Designing a minibinder against a bacterial FMN reductase-like protein

A lone tryptophan marks one end of this site on a bacterial protein with an NADPH-dependent FMN reductase-like domain. Beside it lie helices bearing both hydrophobic and charged side chains, flanked by loops. The binder is a 65-residue miniprotein with two helices.

Target sequence: MKMLVLLGSPRKGGNSETLARKVGEAVEKEGWTVDYIRLNDLQLRSCQGCGGCEKTGVCVVKDDMTGVYEAVDAADRILLVSPVHFYGLSGQAKSCGDRFQAHWSRKYLLNIRFRQGEGRKGYLLSTSATTGPKIFDCSILTTRYIFDAMDIEYGGEFLVKGVDSRKAVLGLPDEMDRAEQFGRAIAAGRV

Starting binder: GYFDQLSELEQMQIEYAGVLNILQAEKRAYEAMGGKNLFAKKMIEAYEEYLAELQAEIDELKAAQ

In silico complex, binder last:
Amino acid sequence: MKMLVLLGSPRKGGNSETLARKVGEAVEKEGWTVDYIRLNDLQLRSCQGCGGCEKTGVCVVKDDMTGVYEAVDAADRILLVSPVHFYGLSGQAKSCGDRFQAHWSRKYLLNIRFRQGEGRKGYLLSTSATTGPKIFDCSILTTRYIFDAMDIEYGGEFLVKGVDSRKAVLGLPDEMDRAEQFGRAIAAGRV
Amino acid sequence: GYFDQLSELEQMQIEYAGVLNILQAEKRAYEAMGGKNLFAKKMIEAYEEYLAELQAEIDELKAAQ
Repeated sequence: MKMLVLLGSPRKGGNSETLARKVGEAVEKEGWTVDYIRLNDLQLRSCQGCGGCEKTGVCVVKDDMTGVYEAVDAADRILLVSPVHFYGLSGQAKSCGDRFQAHWSRKYLLNIRFRQGEGRKGYLLSTSATTGPKIFDCSILTTRYIFDAMDIEYGGEFLVKGVDSRKAVLGLPDEMDRAEQFGRAIAAGRV
Repeated sequence: GYFDQLSELEQMQIEYAGVLNILQAEKRAYEAMGGKNLFAKKMIEAYEEYLAELQAEIDELKAAQ
């Protein structure tokens, strides 16, 4: 079983990445392979709207997104990781997500149901500096559409509010324990 | 933090403005691409539906004051 972690934080070692690595470590302990891609380290263009994927389901733009497409197609579980930026996904996470226009074309224009019946799932892991009751709503909405384009069931989310300083979650042992239990739940098929 | 000191109504109004900015940016990108990208169009429609629901909740809170 293979899990892909897409790290959408612009910062190395931030709260969302720290939690994501705790989740990934728990999954690895169950015998899975876990691959991490830090989106901010990649050379990614935004979707150009060119229509070049409509007849093939494959994006014509040549950049580091090629490796991301391959990793997504190989994964059994996908964790999209992003802090809340301006009430939504980070810029890098959103730009990466938009490039799944190619997978949307594969599914909806070419009618190709990739790995159908295998029970692939995707999740959102997100953090917010604030504690507003709806702070994650837009990020969840956007993430659901991205996984739909990938033809992957949305398996849920892991959310932490009120973490502002870098690595603040290391001082929150209950949240770190929850992250470990979330990883165990993924590996057990409970989420 | 400053946001946590606001009323529920004020927090929802600020969120509405934030998501509206996301919608407007998505619409500008969609139009700049020629208005042909169906994936982007579906996202725009989802943001519009969310904002309509949020506006209804905001209106309900105002009426309860």

All structures and outcomes here are computed, so experiments might tell a different story. Each step makes substitutions in the binder and compares the result with the reference, the best design up to that point.

Step 1. A29K replaces an alanine in the binder's first helix that has no steady contact with the target. Computed binding goes up, and this becomes the reference. Lys29 forms a salt bridge with target Asp98, which apparently outweighs the cost of lying near target Lys94.

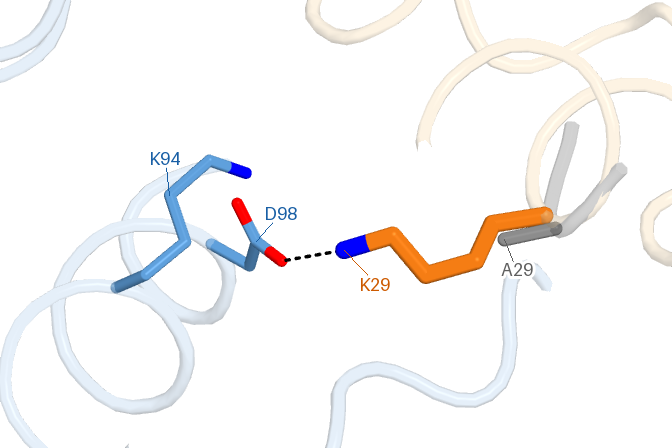
A29K with target Lys94 and Asp98, showing the old side chain in gray, the new one in orange and target residues in blue. Throughout, dashed lines are the polar contacts of just the one model drawn; the text follows the consensus of the predictions, so the two can differ.

Step 2. Y47R changes a second-helix tyrosine that packs against target Cys138 and Leu141 and hydrogen-bonds to Thr142. The substitution is predicted to be very damaging and is dropped. The model cannot place the binder reliably, probably because a flexible, charged chain suits this largely nonpolar patch poorly.

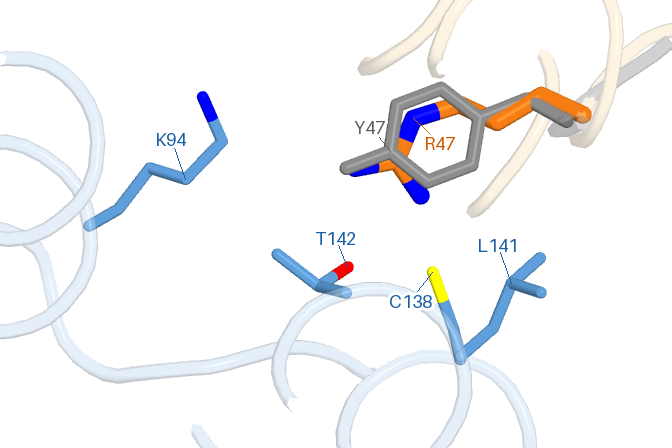
Y47R overlaid on the reference pose, with target Lys94, Cys138, Leu141 and Thr142.

Step 3. F39Y and K42F both fall in the second helix. Phe39 nestles among target Phe100, Gln101, Trp104, Tyr145, Ile146 and Ala149, while Lys42 rests on Tyr145. Computed binding drops sharply, so neither is kept. Phe42 still meets Tyr145, but Tyr39 loses Phe100, Tyr145 and Ile146. The pocket may not accommodate a hydroxyl, though either substitution could be responsible.

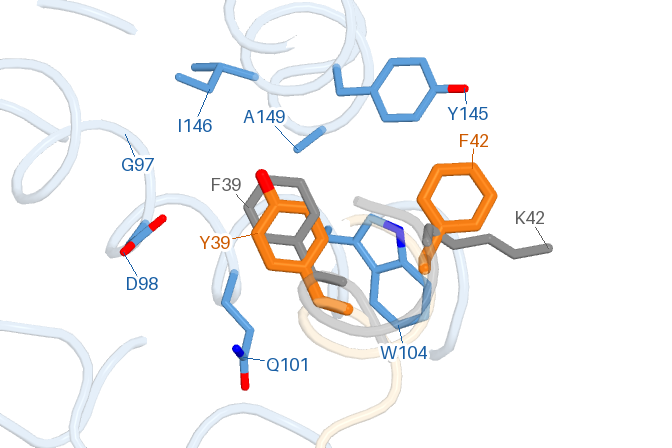
F39Y and K42F with target residues including Gln101, Trp104, Tyr145 and Ala149.

Step 4. A46K and E57T alter an alanine lying against target Leu141 and Tyr145 and a glutamate paired with target Lys134. The variant is a much poorer predicted binder and is set aside. Its placement is uncertain; crowding at position 46 and loss of the salt bridge are both plausible causes.

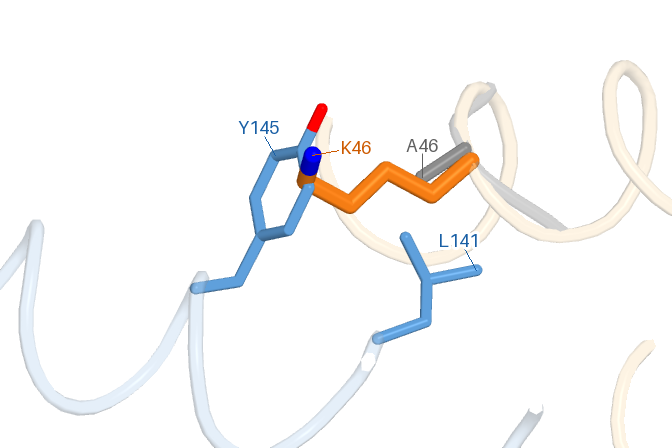
A46K overlaid on the reference pose, with target Leu141 and Tyr145.

Step 5. V19L enlarges a first-helix valine touching target Cys138, and N37A trims a loop asparagine hydrogen-bonded to target Gln101. Together they are predicted to diminish binding greatly, and the reference stands. Leu19 still reaches Cys138, but Ala37 only grazes the target, and binder Phe39 loses target Phe100. The missing hydrogen bond may contribute, as may leucine's bulk.

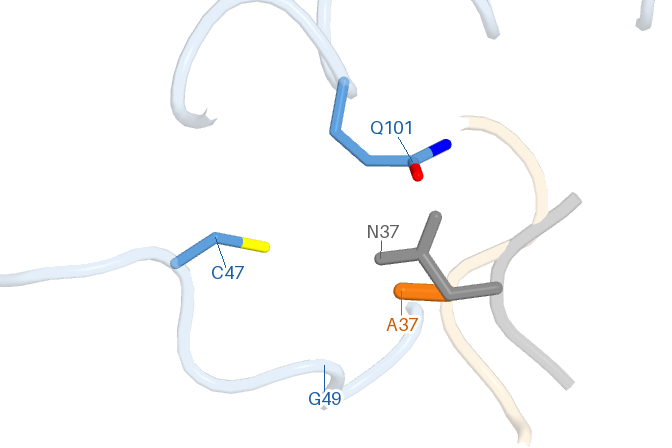
N37A with target Cys47, Gly49 and Gln101.

Step 6. M33R changes a first-helix methionine lying along the target loop of Cys47, Gln48 and Gly49, while L54F changes a second-helix leucine against target Lys134. The pair is predicted to be advantageous, and both are carried forward. Arg33 hydrogen-bonds to the Cys47 backbone, Phe54 packs on Lys134, and binder Glu15 gains a hydrogen bond to the Lys134 backbone. Any of these could help.

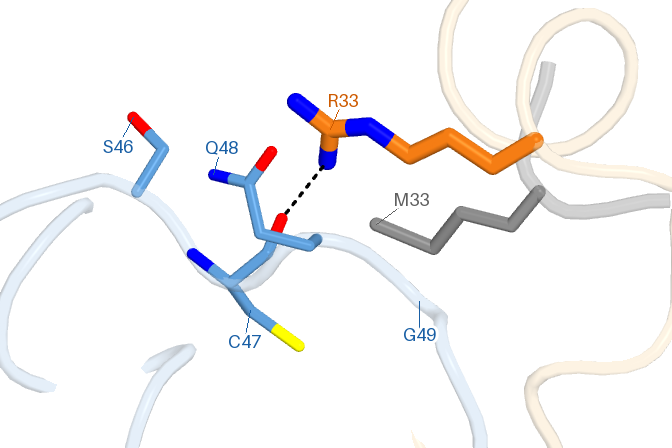
M33R with target Ser46, Cys47, Gln48 and Gly49.

Step 7. R33M reverts the arginine bonded to target Cys47, and A40P replaces a second-helix alanine that just brushes target Gln101. By the model, this design is far less likely to bind, and it is discarded. The Cys47 hydrogen bond disappears, and binder Leu38 leaves target Trp104. Proline may also disturb the beginning of the helix.

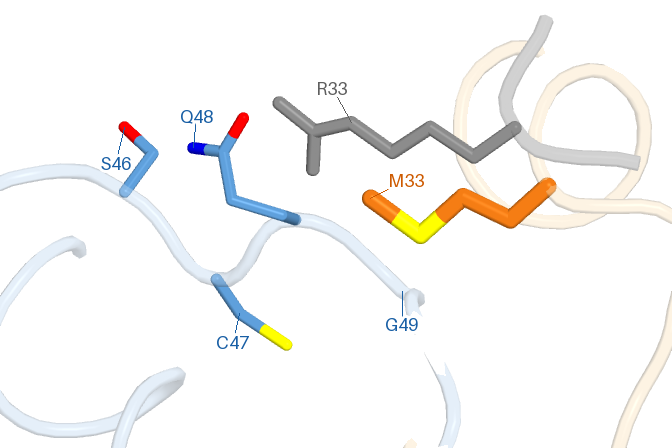
R33M with target Ser46, Cys47, Gln48 and Gly49.

Step 8. F3K and F39L replace two phenylalanines, one near the binder's amino terminus against target Thr130, the other in the pocket beside target Trp104. Computed binding falls steeply, and both are rejected. No dependable pose emerges. Leucine may underfill the pocket, but the loss of the ring at position 3 could matter too.

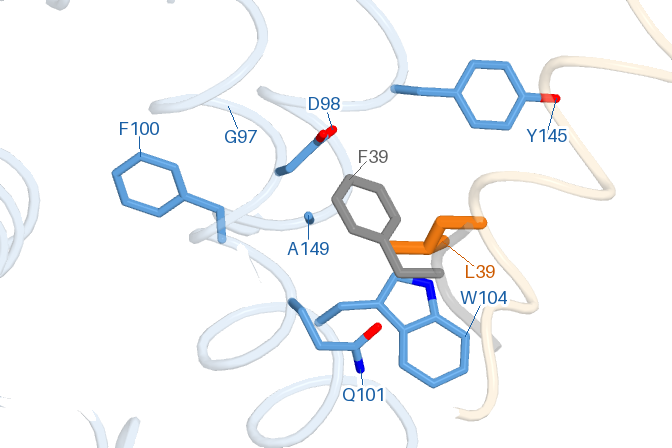
F39L overlaid on the reference pose, with target residues including Phe100, Gln101, Trp104 and Tyr145.

Step 9. E15D shortens a first-helix glutamate that touches target Tyr87, Gly132 and Lys134 and hydrogen-bonds to the Lys134 backbone. This is predicted to diminish binding, so glutamate stays. Asp15 bonds to Tyr87 instead and loses the backbone interaction. Since the charge is unchanged, reach seems to be what matters.

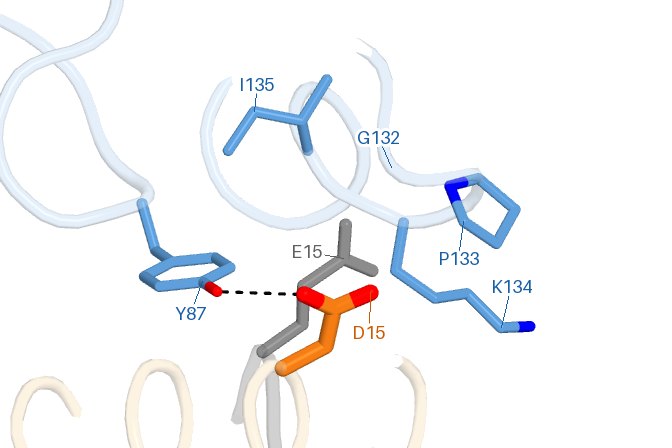
E15D with target Tyr87, Gly132, Pro133, Lys134 and Ile135.

Step 10. A40L and K42Y put larger hydrophobic groups on the second helix, where Ala40 skims target Gln101 and Lys42 now only skims Trp104 and Tyr145. The result is a far poorer predicted binder and is not retained. The model finds no convincing arrangement, and the faint original contacts do not explain why.

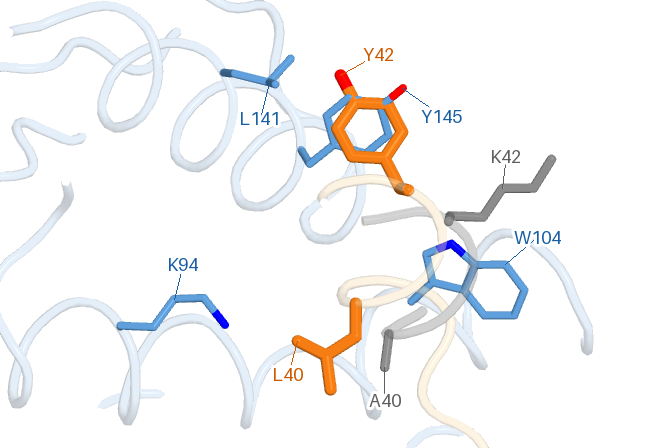
K42Y and A40L overlaid on the reference pose, with target Lys94, Trp104, Leu141 and Tyr145.

Step 11. D4L replaces a loop aspartate hydrogen-bonded to target Thr131, and K29E reverses the charge paired with target Asp98. The combination is predicted to be severely damaging, leaving the reference unchanged. Neither new residue holds a steady contact. Repulsion between Glu29 and Asp98 would fit step 1, although losing the Thr131 bond may add to the cost.

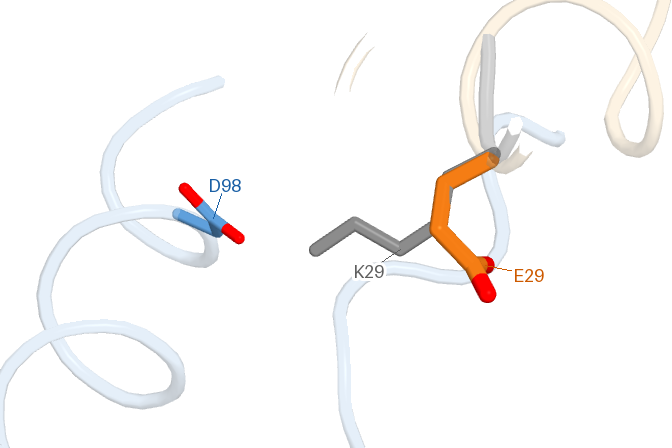
K29E with target Asp98.

Step 12. N37S and K42R change residues at the margin of the current interface: Asn37 near target Cys47, Gly49 and Gln101, and Lys42 near Trp104 and Tyr145. Computed binding goes down, and neither is adopted. Ser37 hydrogen-bonds to Gln101, so that bond alone evidently does not ensure a gain. Arg42 remains peripheral, while binder Phe39 loses target Tyr145, a possible cause.

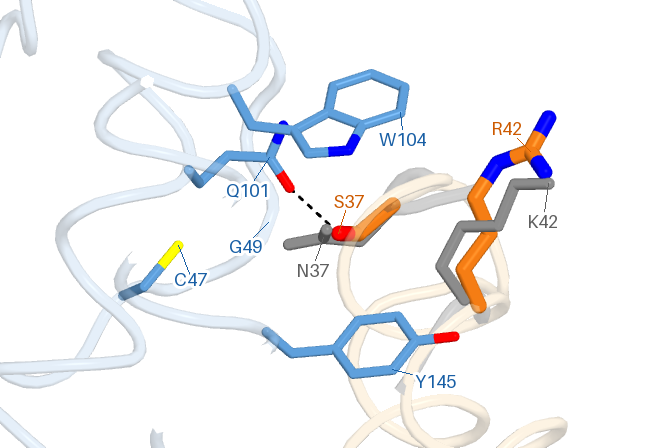
N37S and K42R with target Cys47, Gly49, Gln101, Trp104 and Tyr145.

Step 13. Y50F removes the hydroxyl from a second-helix tyrosine that lies against target Lys134, Asp137 and Leu141 and hydrogen-bonds to Asp137. Predicted binding is greatly diminished, so tyrosine remains. Phe50 still packs on Asp137 and Leu141 but loses the hydrogen bond and the Lys134 contact. The hydroxyl probably holds the ring in place.

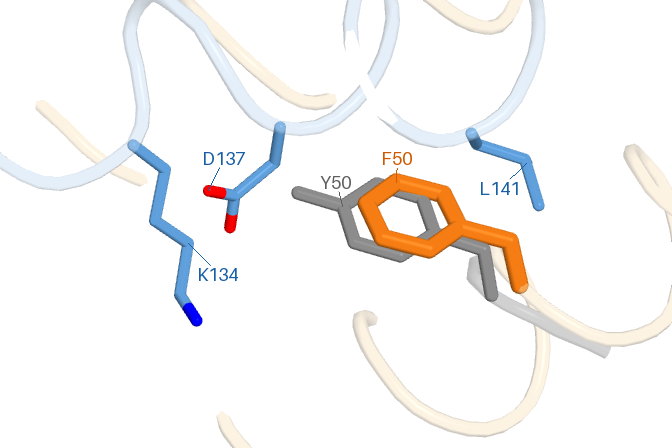
Y50F with target Lys134, Asp137 and Leu141.

Step 14. E26I replaces a first-helix glutamate salt-bridged to target Lys94 and close to Asp98, while A46H enlarges the alanine facing target Leu141 and Tyr145. The model makes this variant much less likely to bind, and it goes no further. With no trustworthy pose, the lost charge pair and possible crowding by histidine cannot be separated.

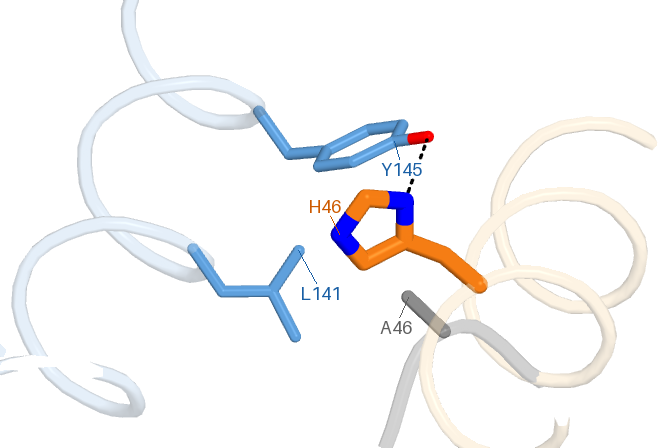
A46H with target Leu141 and Tyr145.

Step 15. E26N and A46G revisit those positions, neutralizing the partner of target Lys94 and removing the methyl against Leu141 and Tyr145. Computed binding drops a long way, and the reference holds. The pose is again unresolved. Glycine cannot crowd the target, which points toward the lost salt bridge, though glycine can also loosen a helix.

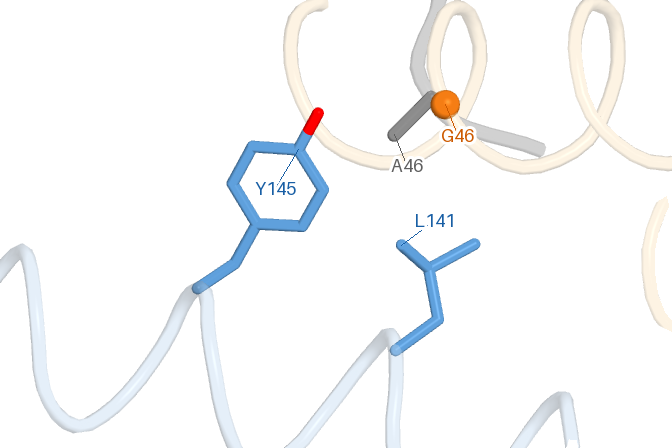
A46G with target Leu141 and Tyr145.

Step 16. I14L changes a first-helix isoleucine in faint contact with target Tyr87, and R33L replaces the arginine that engages target Cys47 and Gln48. The pair is predicted to be highly damaging and is dropped. Leu14 has no steady partner, and Leu33 touches only Gly49. As in step 7, a nonpolar side chain forfeits the Cys47 hydrogen bond, a likely part of the loss.

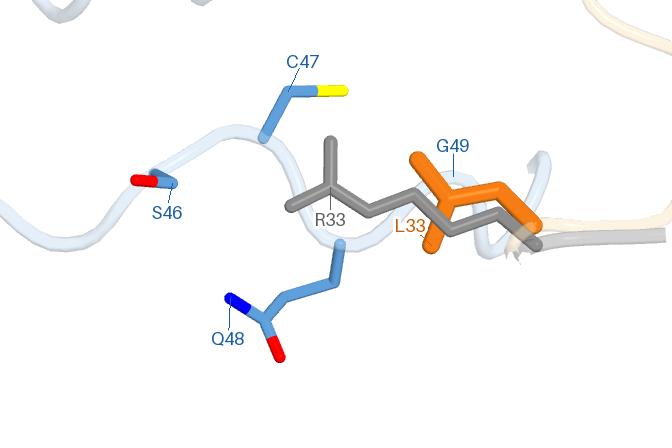
R33L with target Ser46, Cys47, Gln48 and Gly49.

Step 17. R33Q replaces the arginine bonded to target Cys47, and A46G removes the methyl against target Leu141 and Tyr145. Together they are predicted to boost binding, giving a new reference. Gln33 keeps the Cys47 bond and packs on Gln48 and Gly49, while Gly46 scarcely meets the target. Binder Glu15 adds a bond to the backbone of target Ile135. Credit cannot be divided, but glycine is evidently tolerated here, making E26N the likelier problem in step 15.

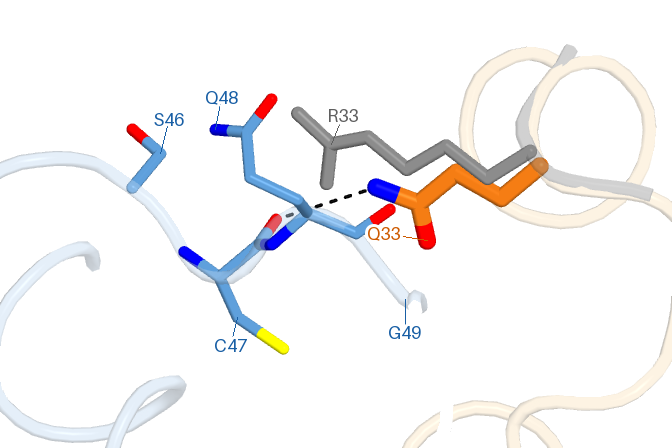
R33Q with target Ser46, Cys47, Gln48 and Gly49.

Step 18. E15K reverses the glutamate bonded to the backbone of target Lys134 and Ile135, and K36R changes a loop lysine grazing target Glu54. Computed binding goes down sharply, and neither is kept. Lys15 retains only target Tyr87, and Arg36 has no steady contact. Lysine presumably cannot accept the hydrogen bonds that glutamate does.

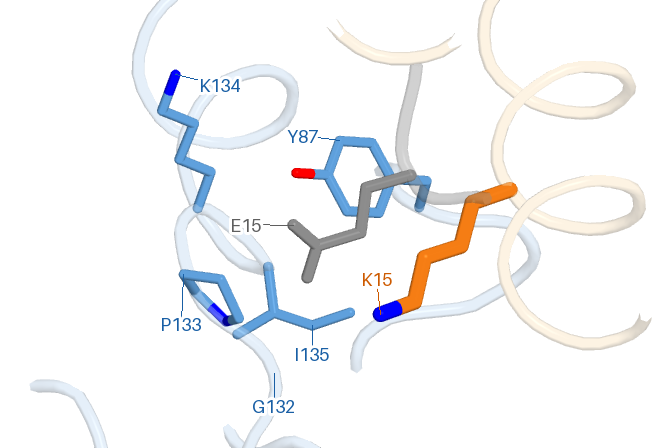
E15K with target Tyr87, Gly132, Pro133, Lys134 and Ile135.

The best design comes from step 17 and carries A29K, M33Q, A46G and L54F relative to the start. It is a far better predicted binder, with a confidently modelled interface.

Final binder: GYFDQLSELEQMQIEYAGVLNILQAEKRKYEAQGGKNLFAKKMIEGYEEYLAEFQAEIDELKAAQ

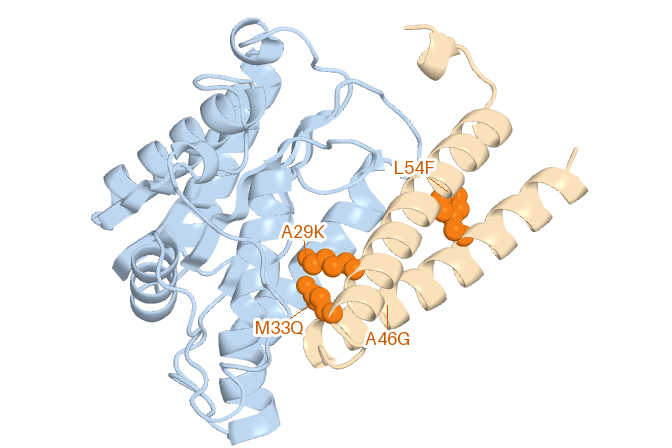
The final complex, with the target in pale blue, the binder in pale orange and side chains that differ from the start as orange spheres.

The predictions favor three aromatic anchors on the binder's second helix: Phe39 in the pocket beside target Trp104, Tyr47 against target Cys138, Leu141 and Thr142, and Tyr50 with its hydroxyl on target Asp137. On the first helix, they favor Glu15 reaching the target backbone at Lys134 and Ile135, and Glu26 and Lys29 complementing target Lys94 and Asp98. Position 33 appears to suit a long hydrogen-bond donor for target Cys47, and position 46 a very small residue. Binder Phe3 and Asp4 hold target Thr130 and Thr131, while Phe54 and Glu57 meet target Lys134.

The clearest things to avoid, by the model, are arginine at binder position 47, phenylalanine at 50 and aspartate at 15. Replacing Phe39, breaking the charge pairs, adding bulk at 40, 42 or 46, and making 33 nonpolar also look unfavorable, although that evidence comes from paired substitutions.